The target is an SGNH/GDSL hydrolase family protein from a Clostridia bacterium.

Target sequence: MEYIKNPLYGKRAVFDGDSICQGSPSAGILPWANLIGDKNCMEWKNYGVGGGTVTAEVYVASTGNPRHWVSRTIDRIHNEFSSLDYLILEGGTNDADLLIDEPERFGELDPADFSGNYDDTTFTGACESLFYKATSYYPCAKIGFIVAHKMGRPAGGYGADYKRRKFFLRAIEVCKKWGIPYIDLWESAPLNPSLEAYYDPKLSCEENEAAGKCYIDGQHLTTHGYKVLTDKIEAWMMTL

Starting binder sequence: MRFRDLSEDEQMKLLDEHVPELSEKDKKRLMRSVVVDEGNGGGPASEPPKAGSPAVQALARAYNSFRAILKKILGR

Backbone model:
């Protein structure tokens, strides 16, 4: 009988997403890619970029240039990595924040359409395009999607913003259509920006970090917040 | 005090006062964009492909003008 070995050890992994995926490594706050990749001696790269979206044609306000968008970035990933063991994707937070008032950009899901021809200027079509490409480019990889933890809106305090759940629930529907395993951190992680144990809105980002809270600003995470989420993500990745 | 610390009503009041020429939809786009980009340290770095339409570029000019006003009013 062979011992059950660590399925992550020495494997090649790519991570992509927005600011939650990117983390704040220049401030010493390492995200799950760094923590999982280093702990398990992986060959890893993190493509996450703050302000990023899954949806195409969402623009950086100050420049009018397109944001980092995950449904296109996967093409760049594929050009750089002909094969992967793990592809771990995250997104939808900024899509929700930027597109909630533009219902025509939400898109429709046709559960029977596997053509690969989707309107990636809609959130739904962009999620479909992303998973179509992920499964087409990496048919042998373990592909997973991380659905975001509870987050407050930057405006109006630190209460969990339920309006984002519309986008996250749609991403889950697309995951189910494409057979993409997901972890729903809203439901499976105890982090809650409404509770003082996890976040103090009277403290600065640096003070919340130093106090060992989970949130720096009710949305983005401290070192401790990433450790809590990373333990769950790592365990989930081992099931893929 | 940051713009994102204001209520949505207060945010819209500043937009109505300082960029009254914008449509309601474009004011909401500005409002959401300021909030998101303040959360990312003033906006993400991007490669400068000129991908935006003339309407997107016009909104970018309005955004930059409004940010300048916010720096005067809010001290940032």
């Amino acid at each position: 009988m062979e011992y059950i070995k660590n399925p992550l050890y020495g494997k090649r992994a790519v991570f992509d997403g927005d600011s939650i995926c990117q983390g704040s490594p220049s401030a010493g706050i390492l995200p799950w890619a760094n923590l999982i990749g280093d702990k398990n001696c992986m060959e890893w790269k993190n493509y996450g970029v703050g302000g990023g979206t899954v949806t195409a044609e969402v623009y950086v306000a100050s420049t009018g240039n397109p944001r980092h968008w995950v449904s296109r970035t996967i093409d760049r990933i594929h050009n750089e990595f002909s094969s992967l063991d793990y592809l771990i994707l995250e997104g939808g937070t900024n899509d929700a924040d930027l597109l909630i008032d533009e219902p025509e950009r939400f898109g429709e899901l046709d559960p029977a359409d596997f053509s690969g021809n989707y309107d990636d200027t809609t959130f739904t079509g962009a999620c479909e395009s992303l998973f179509y490409k992920a499964t087409s480019y990496y048919p042998c990889a373990k592909i997973g999607f991380i659905v975001a933890h509870k987050m407050g809106r930057p405006a109006g305090g630190y209460g969990a913003d339920y309006k984002r759940r519309k986008f996250f629930l749609r991403a889950i529907e697309v995951c189910k259509k494409w057979g993409i395993p997901y972890i729903d951190l809203w439901e499976s992680a105890p982090l809650n920006p409404s509770l003082e144990a996890y976040y103090d809105p009277k403290l600065s980002c640096e003070e919340n970090e130093a106090a060992g809270k989970c949130y720096i600003d009710g949305q983005h995470l401290t070192t401790h917040g990433y450790k809590v989420l990373t333990d769950k993500i790592e365990a989930w990745m081992m099931t893929l | 005090m940051r713009f994102r610390d204001l209520s949505e009503d207060e945010q819209m009041k500043l937009l109505d006062e300082h960029v009254p020429e914008l449509s309601e939809k474009d004011k909401k786009r500005l409002m959401r964009s300021v909030v998101v980009d303040e959360g990312n340290g003033g906006g993400p770095a991007s490669e400068p492909p000129k991908a935006g339409s003339p309407a997107v570029q016009a909104l970018a000019r309005a955004y930059n003008s409004f940010r300048a006003i916010l720096k005067k009013i809010l001290g940032r």

All structures and effects on binding described here are predicted by a computer model, and none comes from an experiment.

What does R29Y+Y63W do to the starting binder? Predicted binding is weaker, so the starting design remains the template, the best design so far on which each step builds. In the binder's second helix, R29 forms a salt bridge with the target's E102. Tyrosine gives that up for a hydrogen bond to the backbone of target Y59 and contact with A61 and L98. In the third helix, W63 keeps the target's S62 but loses A61. The missing charge pair may matter, though the two replacements cannot be judged separately.

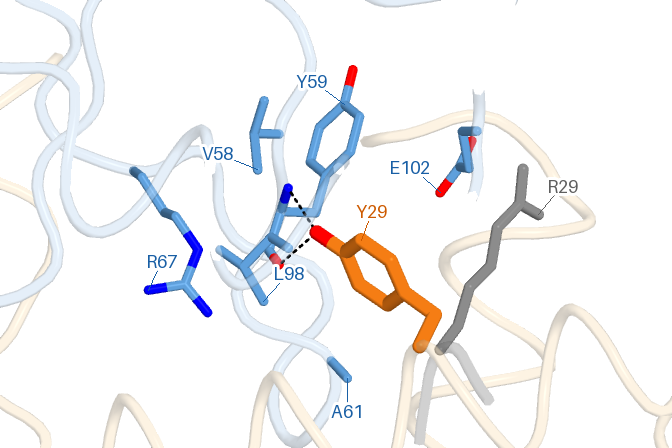
R29Y near target Y59, A61, L98 and E102, with the old side chain gray, the new one orange and the target's residues blue. Dashes in these pictures mark polar contacts in a single prediction; the text follows the consensus of the predictions, so the two can differ.

How does the binder respond to V35K+V36K? Its predicted binding becomes much weaker. These second-helix valines rest against the target's P154 and L98, respectively. K35 meets target Y158 instead, while K36 adds a hydrogen bond to N94 and a salt bridge to D97. However, the binder shifts, and its N40 loses contact with target G50. The new polar bonds may come at the expense of the overall fit.

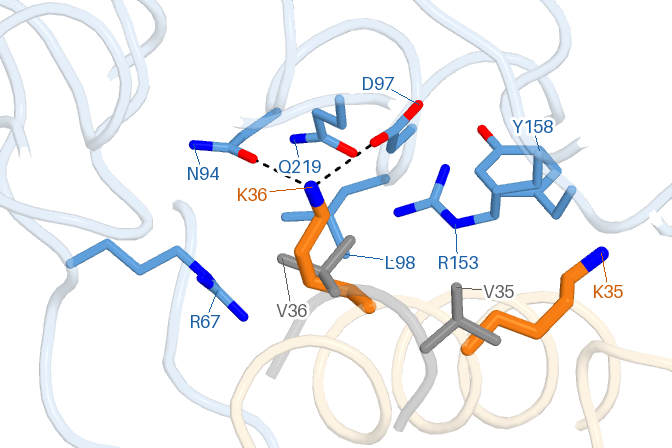
V35K+V36K, with target residues including N94, D97, L98 and Y158.

What comes of G39A+P49G+K50E? Predicted binding is stronger, and this design becomes the template. Binder G39 only grazes the target's H220, whereas A39 hydrogen-bonds to it through the backbone. Alanine favors a helix more than glycine does, which may steady this part of the second helix. In the following loop, G49 gives up proline's contact with target N65, and E50 stays at the fringe. Nearby, binder E47 gains contact with target R67 and a hydrogen bond to H68, while binder V36 reaches target D97. No single replacement can take the credit.

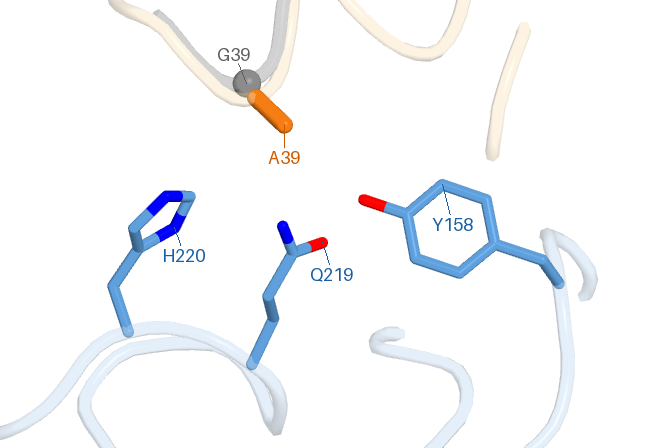
G39A beside target Y158, Q219 and H220.

What happens with Q11L+A45K+L70V? The model predicts weaker binding, and the template stays. Binder positions 11 and 70, in the first and third helices, have no lasting contact with the target before or after. Loop residue 45 only brushes target V49 and V60, whether alanine or lysine. The contacts do not explain this result.

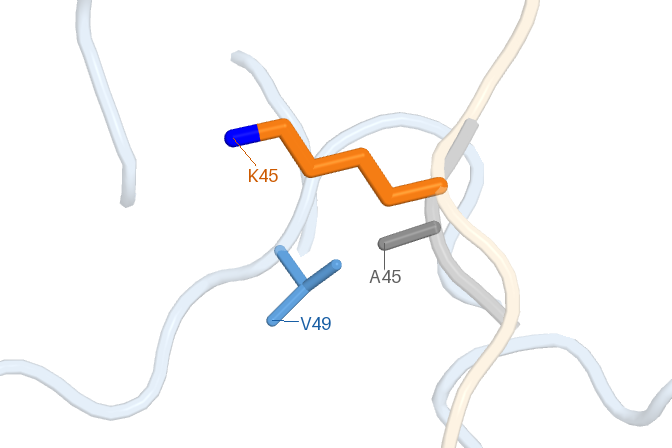
A45K near target V49.

Where does Q57N+Y63Q lead? It leads to far weaker predicted binding. Both positions lie in the binder's third helix, facing a target loop. Q57 hydrogen-bonds to the backbone of target G64, and the shorter asparagine loses that bond. Y63 lies against target A61 and S62, but glutamine keeps only A61, and binder N64 also loses its close fit against S62. Reach at 57 and a broad ring at 63 may both help hold this loop.

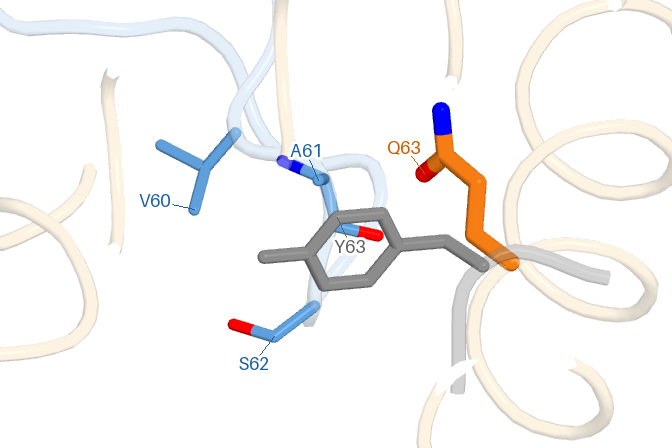
Y63Q next to target V60, A61 and S62.

What is the effect of R32L+N40L? Binding is predicted to be weaker. In the second helix, R32 lies along the target's L98 and pairs with D101, despite the nearby positive charge of target K163. Leucine makes only glancing contact there. Binder N40 hydrogen-bonds to target S19 and the G51 backbone, whereas L40 merely keeps the contact with G50. Hydrophobic side chains cannot supply these polar bonds, which probably accounts for the decline.

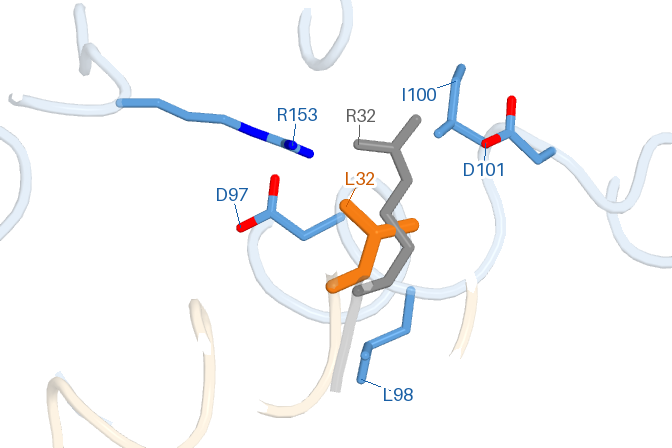
R32L, with target residues including D97, L98 and D101.

How does L6I+E47Q+A60L fare? Predicted binding is much weaker. Binder residue 6 stays peripheral, but loop residue E47 has much to lose: a backbone hydrogen bond with target P66, contact with R67, a hydrogen bond to H68 and a salt bridge to R76. Neutral Q47 only skims target N65. In the third helix, L60 presses against target S62 and T63, which alanine hardly reaches, while binder G52, V56 and Q57 all lose their hold on target G64. Lost charge and added bulk could both contribute.

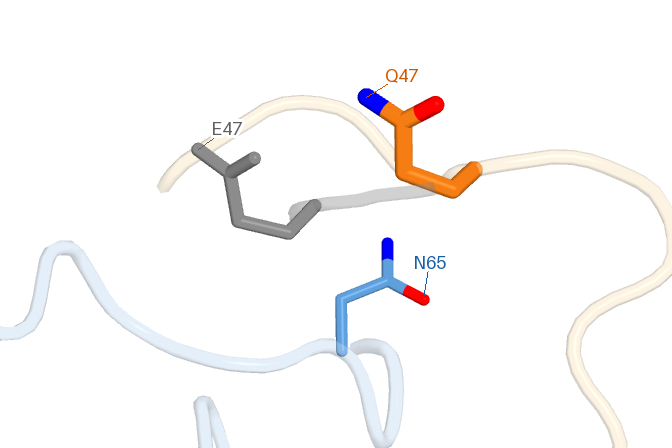
E47Q near target N65, with the old binder laid onto the new pose.

And what about A39V+E47L? Predicted binding weakens. Binder V39 rests against target H220 without alanine's backbone hydrogen bond, although binder N40 now bonds to that histidine. L47 retains only a faint contact with target P66, losing the links to R67, H68 and R76. The salt bridge between binder R4 and target D217 also disappears. As with glutamine, the result suggests that this basic patch of the target suits an acidic side chain.

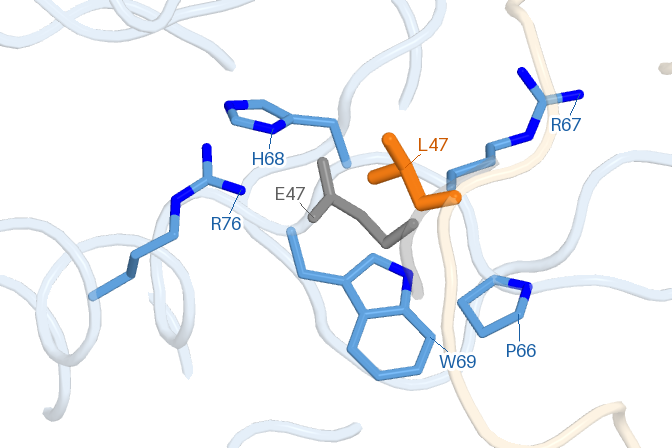
E47L, with target residues including P66, R67, H68 and R76.

What follows from V36L+D37N+A60F? The prediction is far weaker binding. In the second helix, L36 keeps target L98 and trades D97 for N94, while uncharged N37 loses aspartate's salt bridge to target R67. Binder F60 lies against target S62, T63 and G64, but binder V56 loses G64, as it does with leucine at 60. A large residue here may push its neighbors off the target loop, though the broken salt bridge is another candidate.

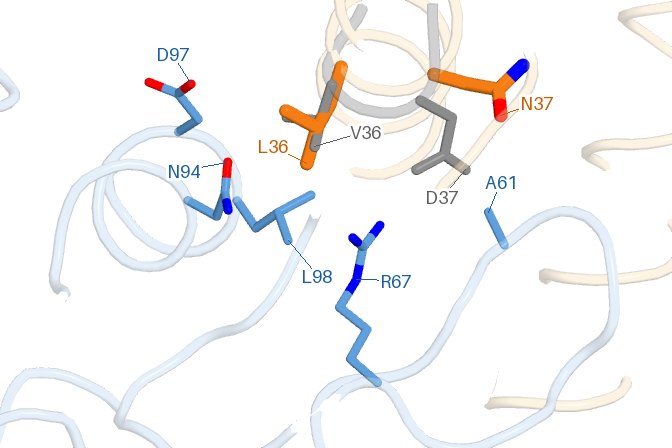
V36L+D37N, with target residues including R67, N94, D97 and L98.

What does S46E+Q57M bring? Predicted binding is about the same, and the template is kept. In the binder's loop, E46 preserves serine's contacts with target V60 and N65 and adds hydrogen bonds to T63 and N65. Binder M57 loses glutamine's hydrogen bond to the target's G64 backbone but lies against T63 and G64. A gain may offset a loss, or both replacements may simply be tolerated.

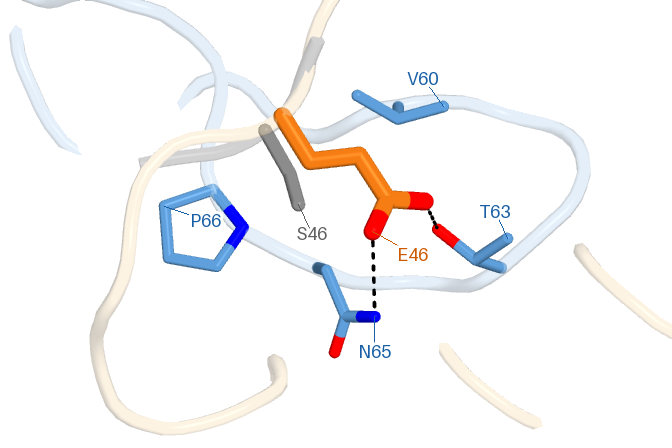
S46E among target V60, T63, N65 and P66.

How does G52T+Y63H turn out? It gives weaker predicted binding. Binder loop residue G52 makes a backbone-to-backbone hydrogen bond with target G64. Threonine still bonds to that backbone and adds contact with target Y59, while binder H63 keeps tyrosine's partners, A61 and S62. Elsewhere, binder E50 gains a salt bridge to target R72, but binder E47 loses its contact with R67 and its hydrogen bond to H68. Replacing the flexible glycine may reshape the loop at E47's expense.

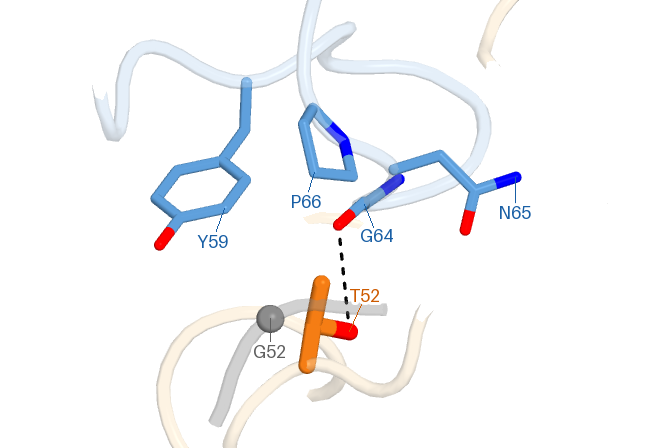
G52T alongside target Y59, G64, N65 and P66.

What does the model make of S33P+A60E? It predicts much weaker binding and cannot place the binder reliably, so the new contacts are unknown. In the template, both helical positions sit close to target A61 while hardly touching it. Proline tends to break a helix, and glutamate brings bulk and charge to a position where leucine and phenylalanine also accompany large predicted losses. Either could be responsible.

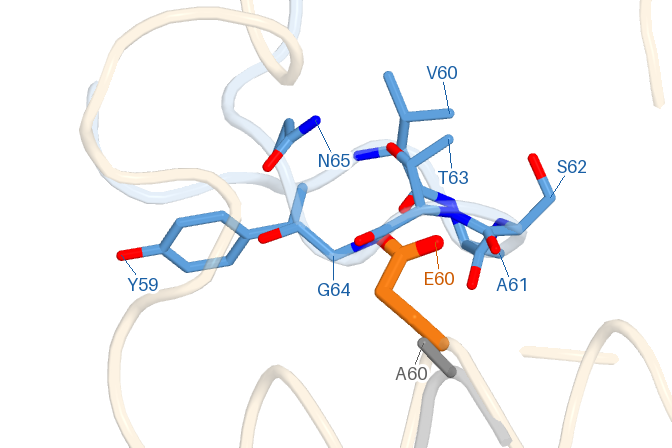
A60E beside target Y59 to N65, with the variant laid onto the earlier design's pose.

What is the result of K25R+Y63E? Predicted binding falls sharply. In the second helix, K25 touches target E102 and pairs with E104, while arginine forms salt bridges with both. Binder E63 keeps target A61 and S62 and adds a hydrogen bond to the S62 backbone. These contacts look favorable and do not explain the drop. Still, the steps that remove the ring at 63 fare worse than those with tryptophan or histidine, hinting that an aromatic side chain matters.

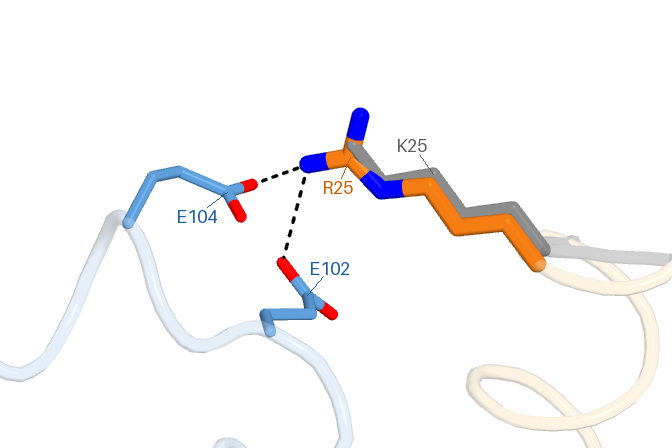
K25R facing target E102 and E104.

How does D37S+Q57E compare with the template? Its predicted binding is weaker. Binder S37 loses the salt bridge to target R67, and binder E57 loses the bond to the target's G64 backbone. Unlike glutamine, charged glutamate cannot donate a hydrogen bond to a backbone carbonyl. Binder R32 gains contact with target D97 and Y158, but that apparently does not compensate.

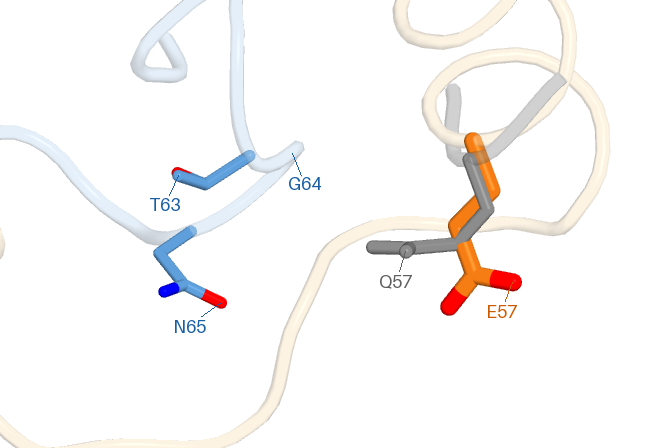
Q57E near target T63, G64 and N65.

What happens under S33I+S46Y? Binding is far weaker in the prediction. In the second helix, I33 makes firmer contact with target A61 than serine does. In the loop, Y46 keeps target N65 but loses V60. Binder Q57 and N64 also lose contacts with that target loop, and binder K25 no longer rests against target E102. Since glutamate at 46 appears tolerated, the trouble may be the rigid ring or the branched isoleucine, rather than added size in general.

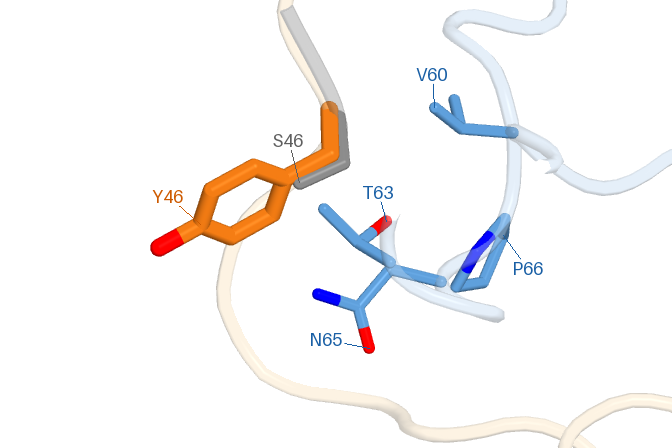
S46Y among target V60, T63, N65 and P66.

What does L15V+G42D do? Predicted binding is stronger, and this design becomes the template. Neither binder position, 15 in the first helix or 42 in the loop, touches the target consistently before or after. The only new contact is between binder V36 and target N94. The replacements may act indirectly through the binder's shape, but the contacts do not reveal how, or which one matters.

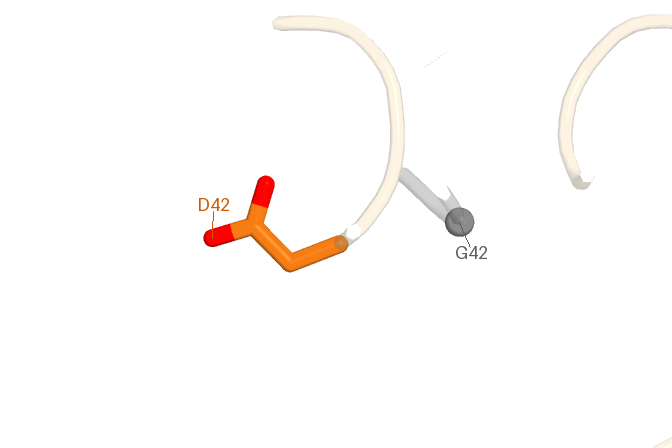
G42D, with no target residue close enough to be drawn.

What comes of E47T+A51Y? Predicted binding is weaker, so the template stands. Here binder E47 forms salt bridges with both R72 and R76 of the target, besides contacting P66, R67 and H68. Threonine loses all of these and just brushes target N65. Binder residue 51, in the same loop, only grazes target G64 and N65 as either alanine or tyrosine. Losing the glutamate is the likelier cause.

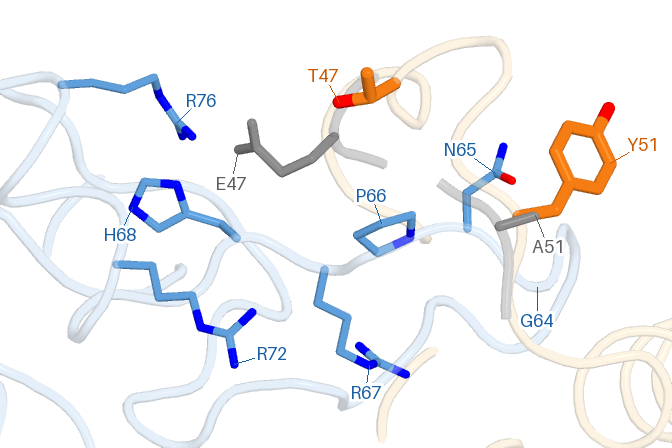
E47T+A51Y, with target residues including N65, P66, H68, R72 and R76.

Which design is best overall? It is the starting binder with G39A+P49G+K50E and L15V+G42D. Its predicted binding is much stronger than the starting design's, and its interface is modelled with confidence.

Final binder sequence: MRFRDLSEDEQMKLVDEHVPELSEKDKKRLMRSVVVDEANGDGPASEPGEAGSPAVQALARAYNSFRAILKKILGR

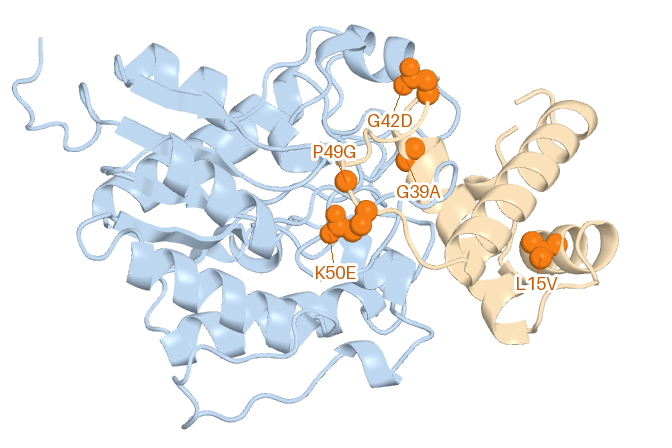
The whole final complex, with the target pale blue, the binder pale orange and the side chains that differ from the start as orange spheres.

What does this target want from a binder? The predictions favor matched charges: glutamate at binder position 47 for target R72 and R76, aspartate at 37 for R67, and arginines at 4, 29 and 32 for D217, E102 and D101. They also favor a compact valine at 36 against target N94, D97 and L98, and asparagine at 40 for the G51 backbone.

Along the target loop from Y59 to N65, the model prefers glycine at binder position 52, alanine at 60 and tyrosine at 63, with V56 and N64 completing the fit. Position 57 seems to need a long, uncharged side chain such as glutamine or methionine, and 46 accepts serine or glutamate.

The predictions argue against neutralizing binder positions 37 or 47, enlarging 33 or 60, putting lysines at 35 and 36, or removing the ring at 63. Because every step combines replacements, these preferences are inferences, and extra contacts alone are a poor guide to stronger predicted binding.